# Fitting a helical minibinder to a DUF2089 protein

A helical protein surface that mixes leucines and valines with charged and polar side chains poses a double problem. A binder must shield the greasy parts from water without crowding them or stranding the polar groups alongside. Here that surface belongs to a DUF2089 domain-containing protein from Enterococcus, and the binder is a 78-residue minibinder.

Target sequence: MKKEGVPRWILDLNEQEMEFVKSFLLSSGSIKELAGEYSLSYPTVRKRLDKLIQKIQVSERKDNDQVVKLIHQLEREGKIDRTIAKTVVNEYSKSLNCLLVD

Starting binder: NPSIARRIRIIRAQKRFVSSLLRFFRRPLKRLKELLEEEGEEDEEIEEEIEEVEDIIDQPEDLFDDLEYEEEQLEEAQ

Modelled complex:
């Protein structure tokens, strides 16, 4: 249960980032309240939030990528082993990242 | 629309990768079928290997077809 079914975007966040998400939700999405809580300026909090949103979006794209899903499905069915699946996903991700950076 | 163009580029990269996977598996599949023909089509071990490779290939083939369809839909939306 620990890691099965946990979305990738949660796994990719560190402890401080998870605390930030929790604080944002508890403030009902009020950046003004969040800035007060962290003793930071509104623009600083906005920048942190935007960076965090981008990180989550990247994690979601990886988790929903049809090729990545395919490789993991083949692994779950025992058709390829875990080491091979990891290597193939890494090679694919490198290829895709190179294309998207441009 | 730049967002659509970016999505199309991603799909094309995905198709290239899946095509490479399919070629990687289709070569040994062709060889296995040739071996079965040489041995009179009654080698159970070769038949099992053929079925295993075909099982691996089915899902990548389906994904390639889905990617082609999605690409076509996006191109029509441009």

All structures and changes in binding described here come from computation, not experiment. Each trial makes one or more substitutions in the current lead, initially the starting binder, and is compared with it.

## Trial 1

What happens when E49Q removes a negative charge from the binder's second helix?

The substitution is predicted to be harmless but brings no gain, so it is not kept. Neither glutamate nor glutamine makes lasting contact with the target here.

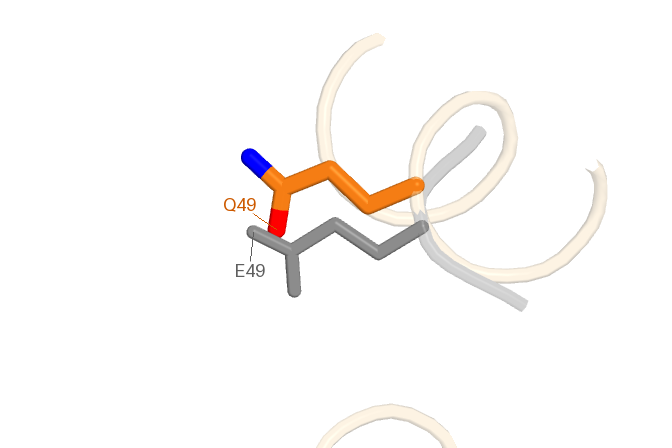
E49Q, with no target residue near enough to draw; close-ups show old side chains in gray, new ones in orange and target residues in blue. The close-ups each come from a single predicted structure, whose polar contacts are dashed; the discussion ignores those that don't recur across predictions.

## Trial 2

How does the binder respond to F24A in its first helix?

The modelled interaction is essentially unchanged, and the current lead stays. Neither side chain engages the target. Elsewhere, binder D55 loses a backbone hydrogen bond with target K79, at no apparent cost.

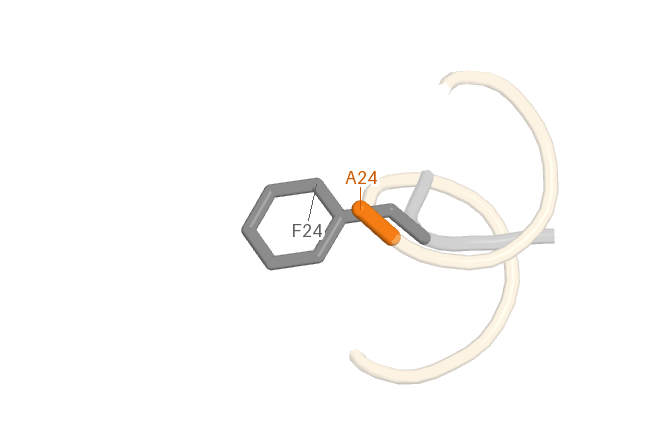
F24A, with no target residue close enough to show.

## Trial 3

What comes of placing aromatic rings in the second helix with I56Y and L63F?

The design ranks far lower and is discarded. Binder I56 rests against target K79, and binder L63 against target Q66, V67 and L70. With the rings in place, no reliable binding arrangement emerges. Crowding is a plausible cause, though either substitution could be responsible.

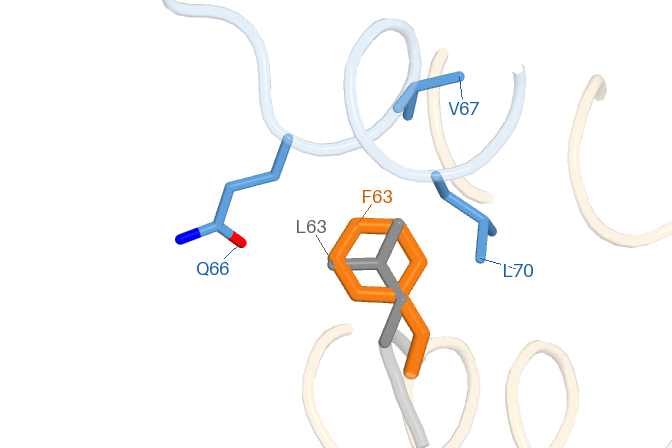
L63F beside target Q66, V67 and L70.

## Trial 4

How do I56V and P60L, both in the second helix, fare together?

The modelled interaction gets stronger, and this design becomes the current lead. The smaller V56 keeps contact with target K79 and adds L74, while L60 sits against target L70 as the proline did. Binder F17 also reaches target E91, and binder L21 meets target V88. These gains come even though binder D55 loses its backbone hydrogen bond with target K79 and approaches the similarly charged E77.

Leucine suits a helix better than proline does, so the helix may settle more comfortably, but the credit cannot be divided between the substitutions.

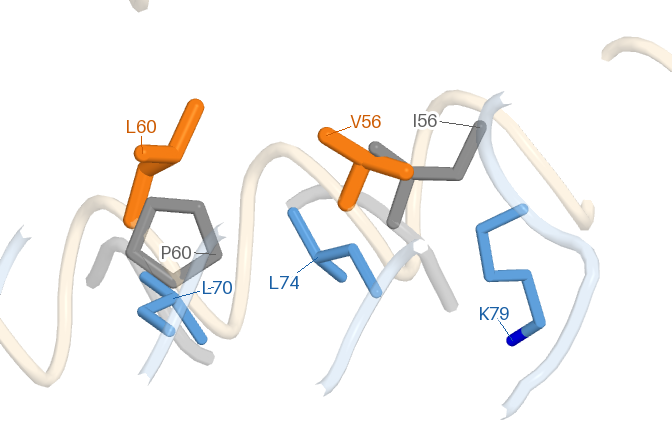
I56V and P60L with target L70, L74 and K79.

## Trial 5

What is the combined effect of E48Q, E52N and L67F in the second helix?

They are predicted to be advantageous, and all are carried forward. Binder L67 only grazes target Q66, whereas F67 lies against both Q66 and V67. Binder N52 still touches target K79 but gives up the glutamate's salt bridge, and position 48 stays clear of the target.

Binder Q14 and L60 lose their packing on target V67 and L70, respectively, and binder E70 loses a hydrogen bond to target Q66. The ring's broader coverage may outweigh these losses, although L67F is not tested alone.

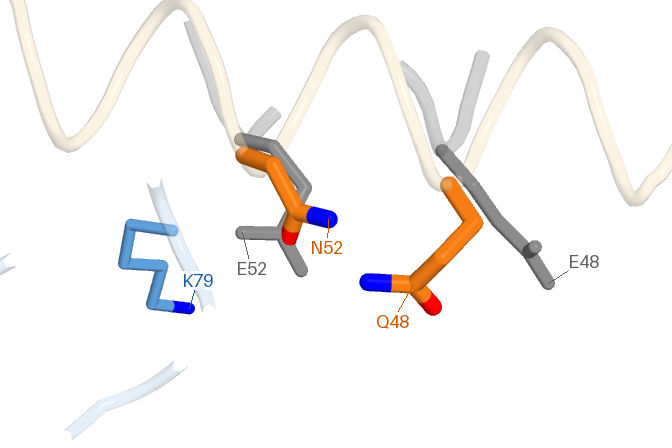
E52N and E48Q, shown with target K79.

## Trial 6

What do I11V and P28Q do in the first helix?

The design ranks about level with the current lead and is set aside. Neither position holds a contact with the target, before or after. Binder L60 regains its packing on target L70 without a noticeable benefit.

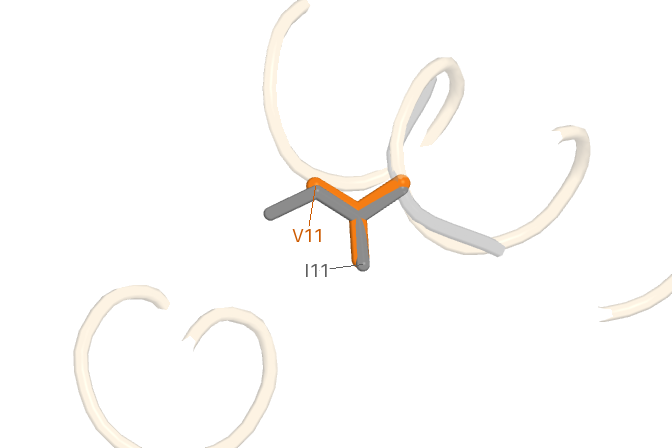
I11V, with no target residue within drawing range.

## Trial 7

What follows from F17M in the first helix?

The variant is expected to be a much weaker binder and is dropped. Binder F17 nestles among target V67, V88, E91 and Y92, while methionine merely brushes V67. Both side chains are hydrophobic, so this patch probably depends on the ring's broad, rigid shape.

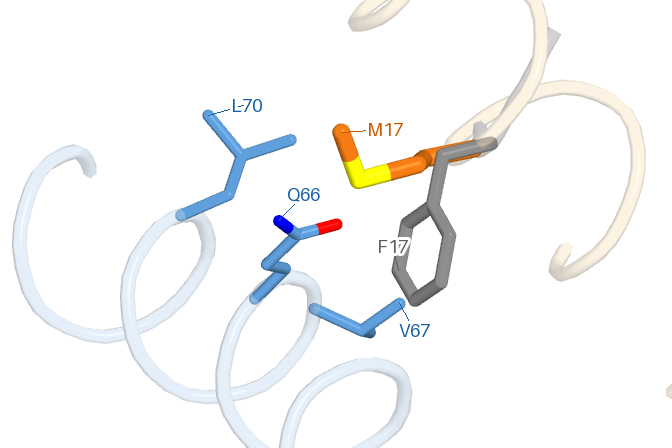
F17M near target Q66, V67 and L70, with the earlier binder superimposed on the new pose.

## Trial 8

How does Q78L at the binder's C-terminus affect the prediction?

It is predicted to be tolerated, without displacing the current lead. This loop residue has no regular partner on the target in either form. Binder L60 again picks up target L70, to little effect.

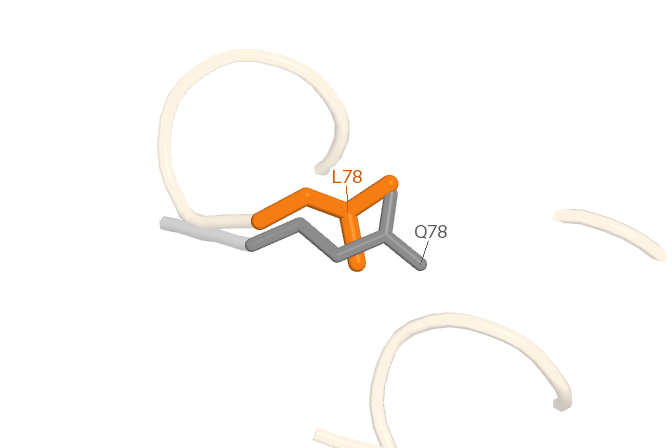
Q78L, with no target residue near enough to appear.

## Trial 9

What happens with F17H in the first helix and N52I in the second?

The pair is predicted to be severely damaging and is rejected. The binder adopts a different pose. H17 touches target V67 and L70 but lacks phenylalanine's contacts with V88, E91 and Y92. Binder position 52 leaves target K79 and only skims T87.

A smaller, polar ring probably suits the hydrophobic patch poorly, which would fit the F17M result, but N52I may share the blame.

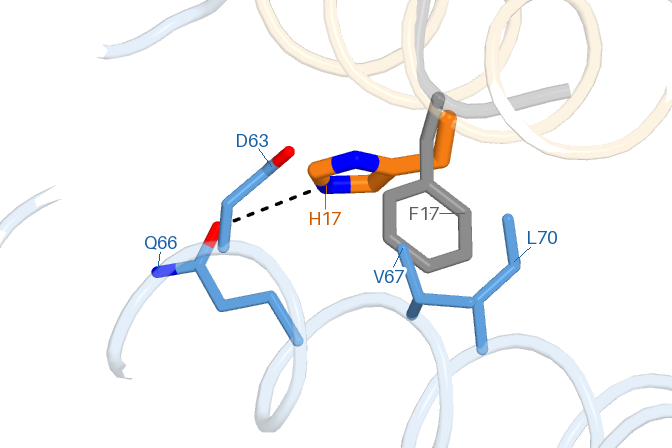
F17H with target D63, Q66, V67 and L70, the earlier binder overlaid on the new pose.

## Trial 10

What does A13F do in the first helix?

This design is expected to be a stronger binder and takes over as the current lead. Alanine scarcely reaches target L96 and L99, whereas phenylalanine packs against Y92, S95, L96 and L99. Binder I10 also gains contact with target L100. The ring appears to fill a largely hydrophobic space that a methyl group leaves open.

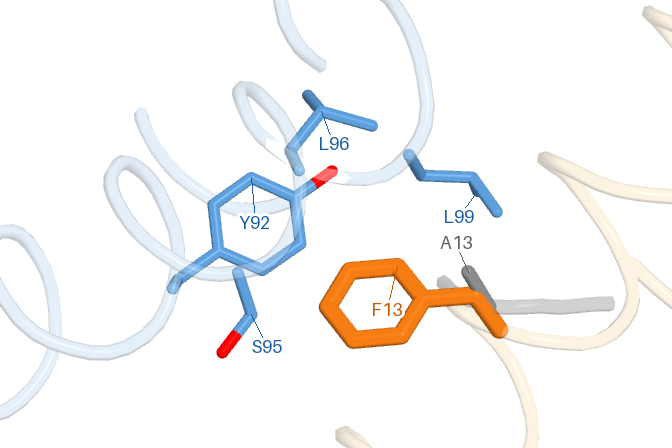
A13F among target Y92, S95, L96 and L99.

## Trial 11

How does the design fare with R6W and F17I in the first helix, plus E70L in the second?

It ranks lower, and none of the substitutions is kept. W6 replaces an arginine lying near the positive target R61 and packs on target L100, which looks favorable. However, I17 retains only target Y92, losing V67 and V88, although binder Q14 picks up V67. Binder position 70 loses its faint touch on target Q66.

Reduced coverage at position 17 is the likeliest cause, given F17M, and it could conceal a benefit from W6.

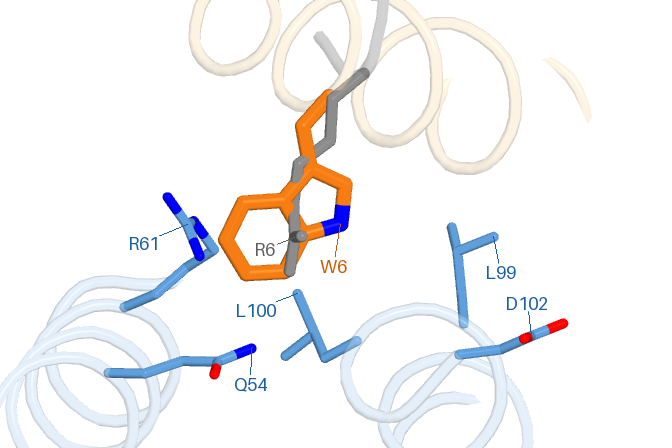
R6W with target Q54, R61, L99, L100 and D102.

## Trial 12

What results from pairing F24A with D58N in the second helix?

The modelled interaction holds about steady, so the current lead remains. Neither binder position has a persistent target contact, and the ring at 24 again seems dispensable.

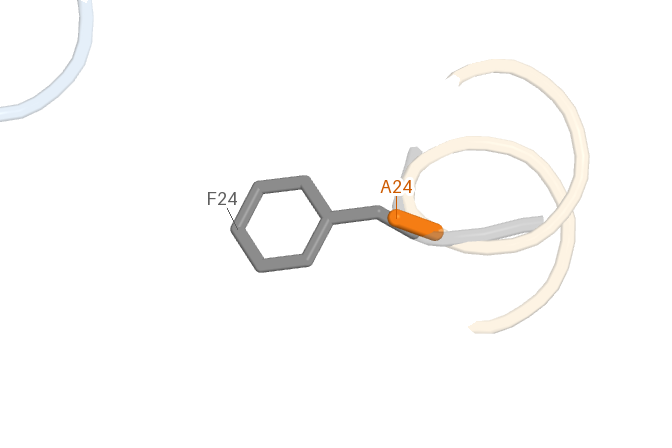
F24A, with no target residue in range.

## Trial 13

And what does D58N do alone?

It is predicted to be harmless, with no advantage worth keeping. Neither aspartate nor asparagine engages the target. This also suggests that the previous trial hides no large opposing effects.

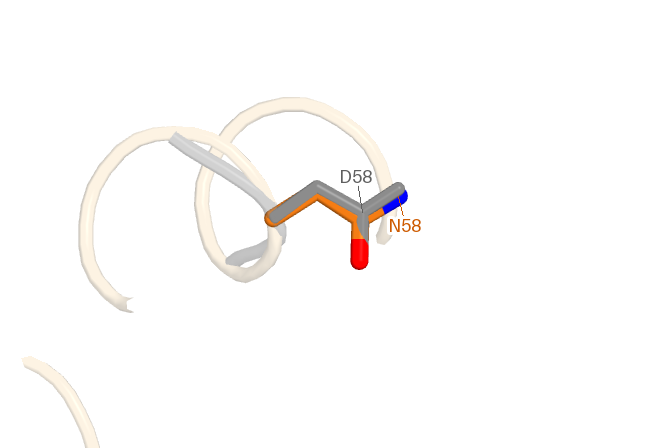
D58N, with no target residue close enough to draw.

## Trial 14

What is the effect of F13L in the first helix?

The modelled interaction gets weaker, so F13 stays. Leucine touches the same target residues, Y92, S95, L96 and L99, but binder I10 loses target L100 while binder Q14 gains target V67. Having the same neighbors does not guarantee the same fit: leucine probably fills the space less completely than the ring.

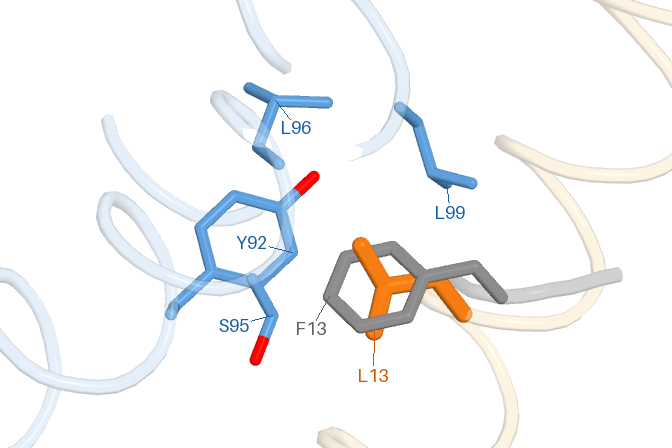
F13L beside target Y92, S95, L96 and L99.

## Trial 15

How is A77L received at the end of the second helix?

The design ranks much the same and is not adopted. Like alanine, leucine finds no stable contact with the target, so its extra hydrophobic surface presumably goes unused.

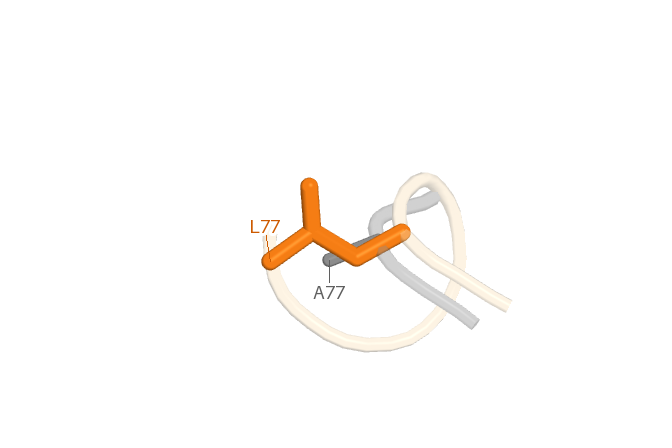
A77L, with no target residue near enough to show.

## Trial 16

What do S19N in the first helix and Q59A in the second bring?

They are predicted to be tolerated, leaving the current lead in place. Binder position 19 stays out of the interface. A59 still packs on target L70 but cannot make glutamine's hydrogen bond to target Q73. Meanwhile, binder D55 moves away from target E77 and against K79. The hydrogen bond is apparently either worth little or offset by that adjustment.

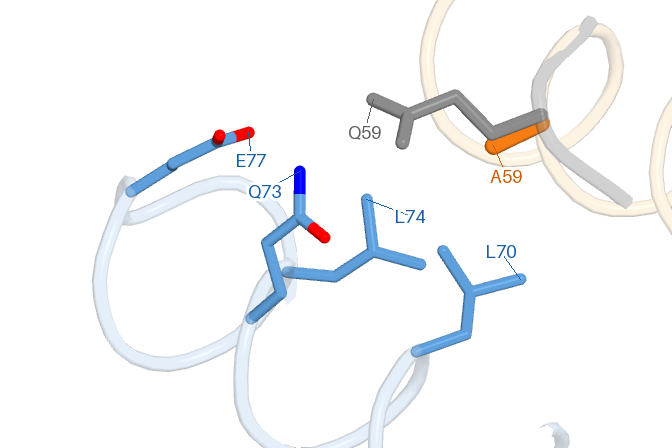
Q59A with target L70, Q73, L74 and E77.

## Trial 17

What happens when L21A in the first helix accompanies E70Y in the second?

The combination is predicted to be harmful and is left behind. Binder L21 packs on target V88, which alanine no longer reaches, and binder F25 loses target I80. Binder Y70, like the glutamate, hardly touches target Q66.

Binder I10, Q14 and F17 gain contacts with target L96, V67 and I71, respectively, and binder R6 moves away from target R61, but this is not enough. Lost hydrophobic packing around position 21 is a reasonable explanation, though E70Y may contribute.

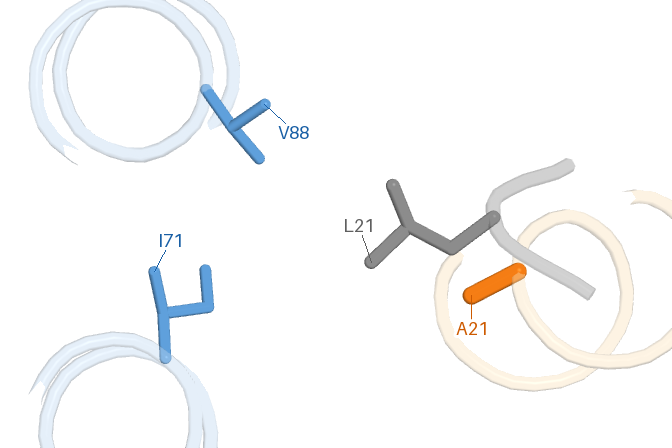
L21A near target I71 and V88.

## Trial 18

What does E75L change, late in the second helix?

The modelled interaction neither strengthens nor weakens appreciably, and the substitution is not retained. Position 75 has no lasting target contact either way. Binder R6 draws away from target R61, with no evident reward.

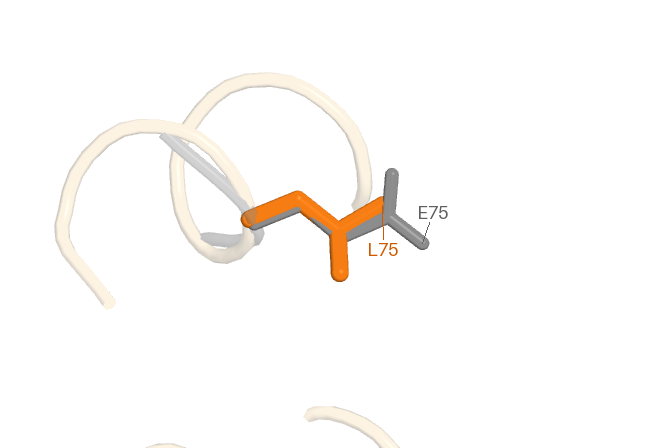
E75L, with no target residue within drawing range.

## Trial 19

What comes of combining R9S and F13L in the first helix?

The design ranks far lower and is not kept. Serine loses the hydrogen bond that binder R9 makes to the backbone of target L99. The pose shifts, L13 makes none of phenylalanine's contacts with target Y92, S95, L96 and L99, and binder I10 and R6 move away from target L100 and R61.

F13L alone is less damaging and keeps its neighbors, so R9 probably helps hold this end of the helix in place.

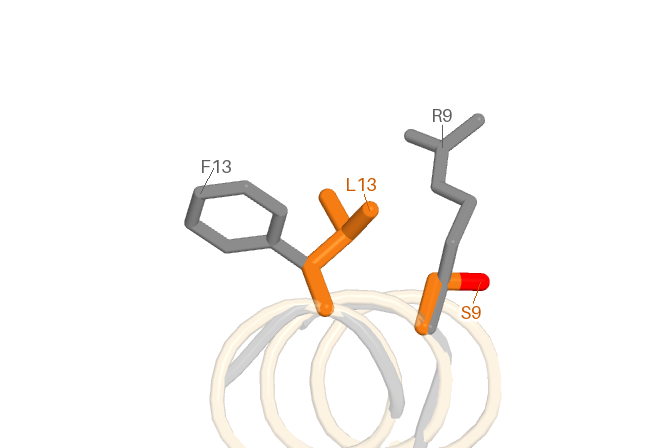
F13L and R9S, with the earlier binder superimposed on the new pose and no target residue close enough to draw.

## What this target wants

The best design overall comes from trial 10 and carries A13F, E48Q, E52N, I56V, P60L and L67F. It is expected to be a much stronger binder than the starting design, and its interface is predicted with confidence.

Final binder: NPSIARRIRIIRFQKRFVSSLLRFFRRPLKRLKELLEEEGEEDEEIEQEIENVEDVIDQLEDLFDDFEYEEEQLEEAQ

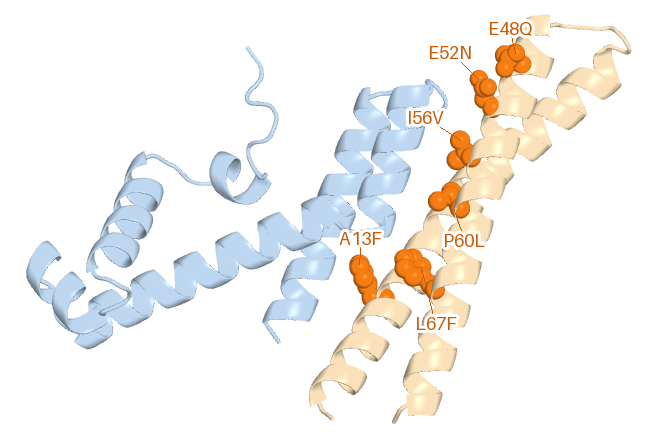
The final complex, with the target in pale blue, the binder in pale orange and side chains that differ from the start as orange spheres.

On the binder's first helix, the predictions favor phenylalanine at 13, against target Y92, S95, L96 and L99, and at 17, against target V67, V88 and Y92. Hydrophobic I10, L21 and F25 extend this face over target L100, V88 and I80. Polar partners complete it: binder R9 bonds to the target's L99 backbone, and binder Q14 to target D65 and Y92, though Q14 is never varied.

On the second helix, the predictions favor aliphatic V56, L60 and L63 along target V67, L70, L74 and I80, with F67 covering target Q66 and V67. Binder N52 and D55 attend to target K79, the latter through a salt bridge. Evidence for this helix comes mostly from grouped substitutions, so individual preferences are less certain.

The predictions argue against replacing the rings at binder positions 13 and 17 or adding rings at 56 and 63 together. More tentatively, they discourage shortening R9 or L21. Changing charge or adding hydrophobic bulk where the binder does not meet the target offers no predicted gain on its own.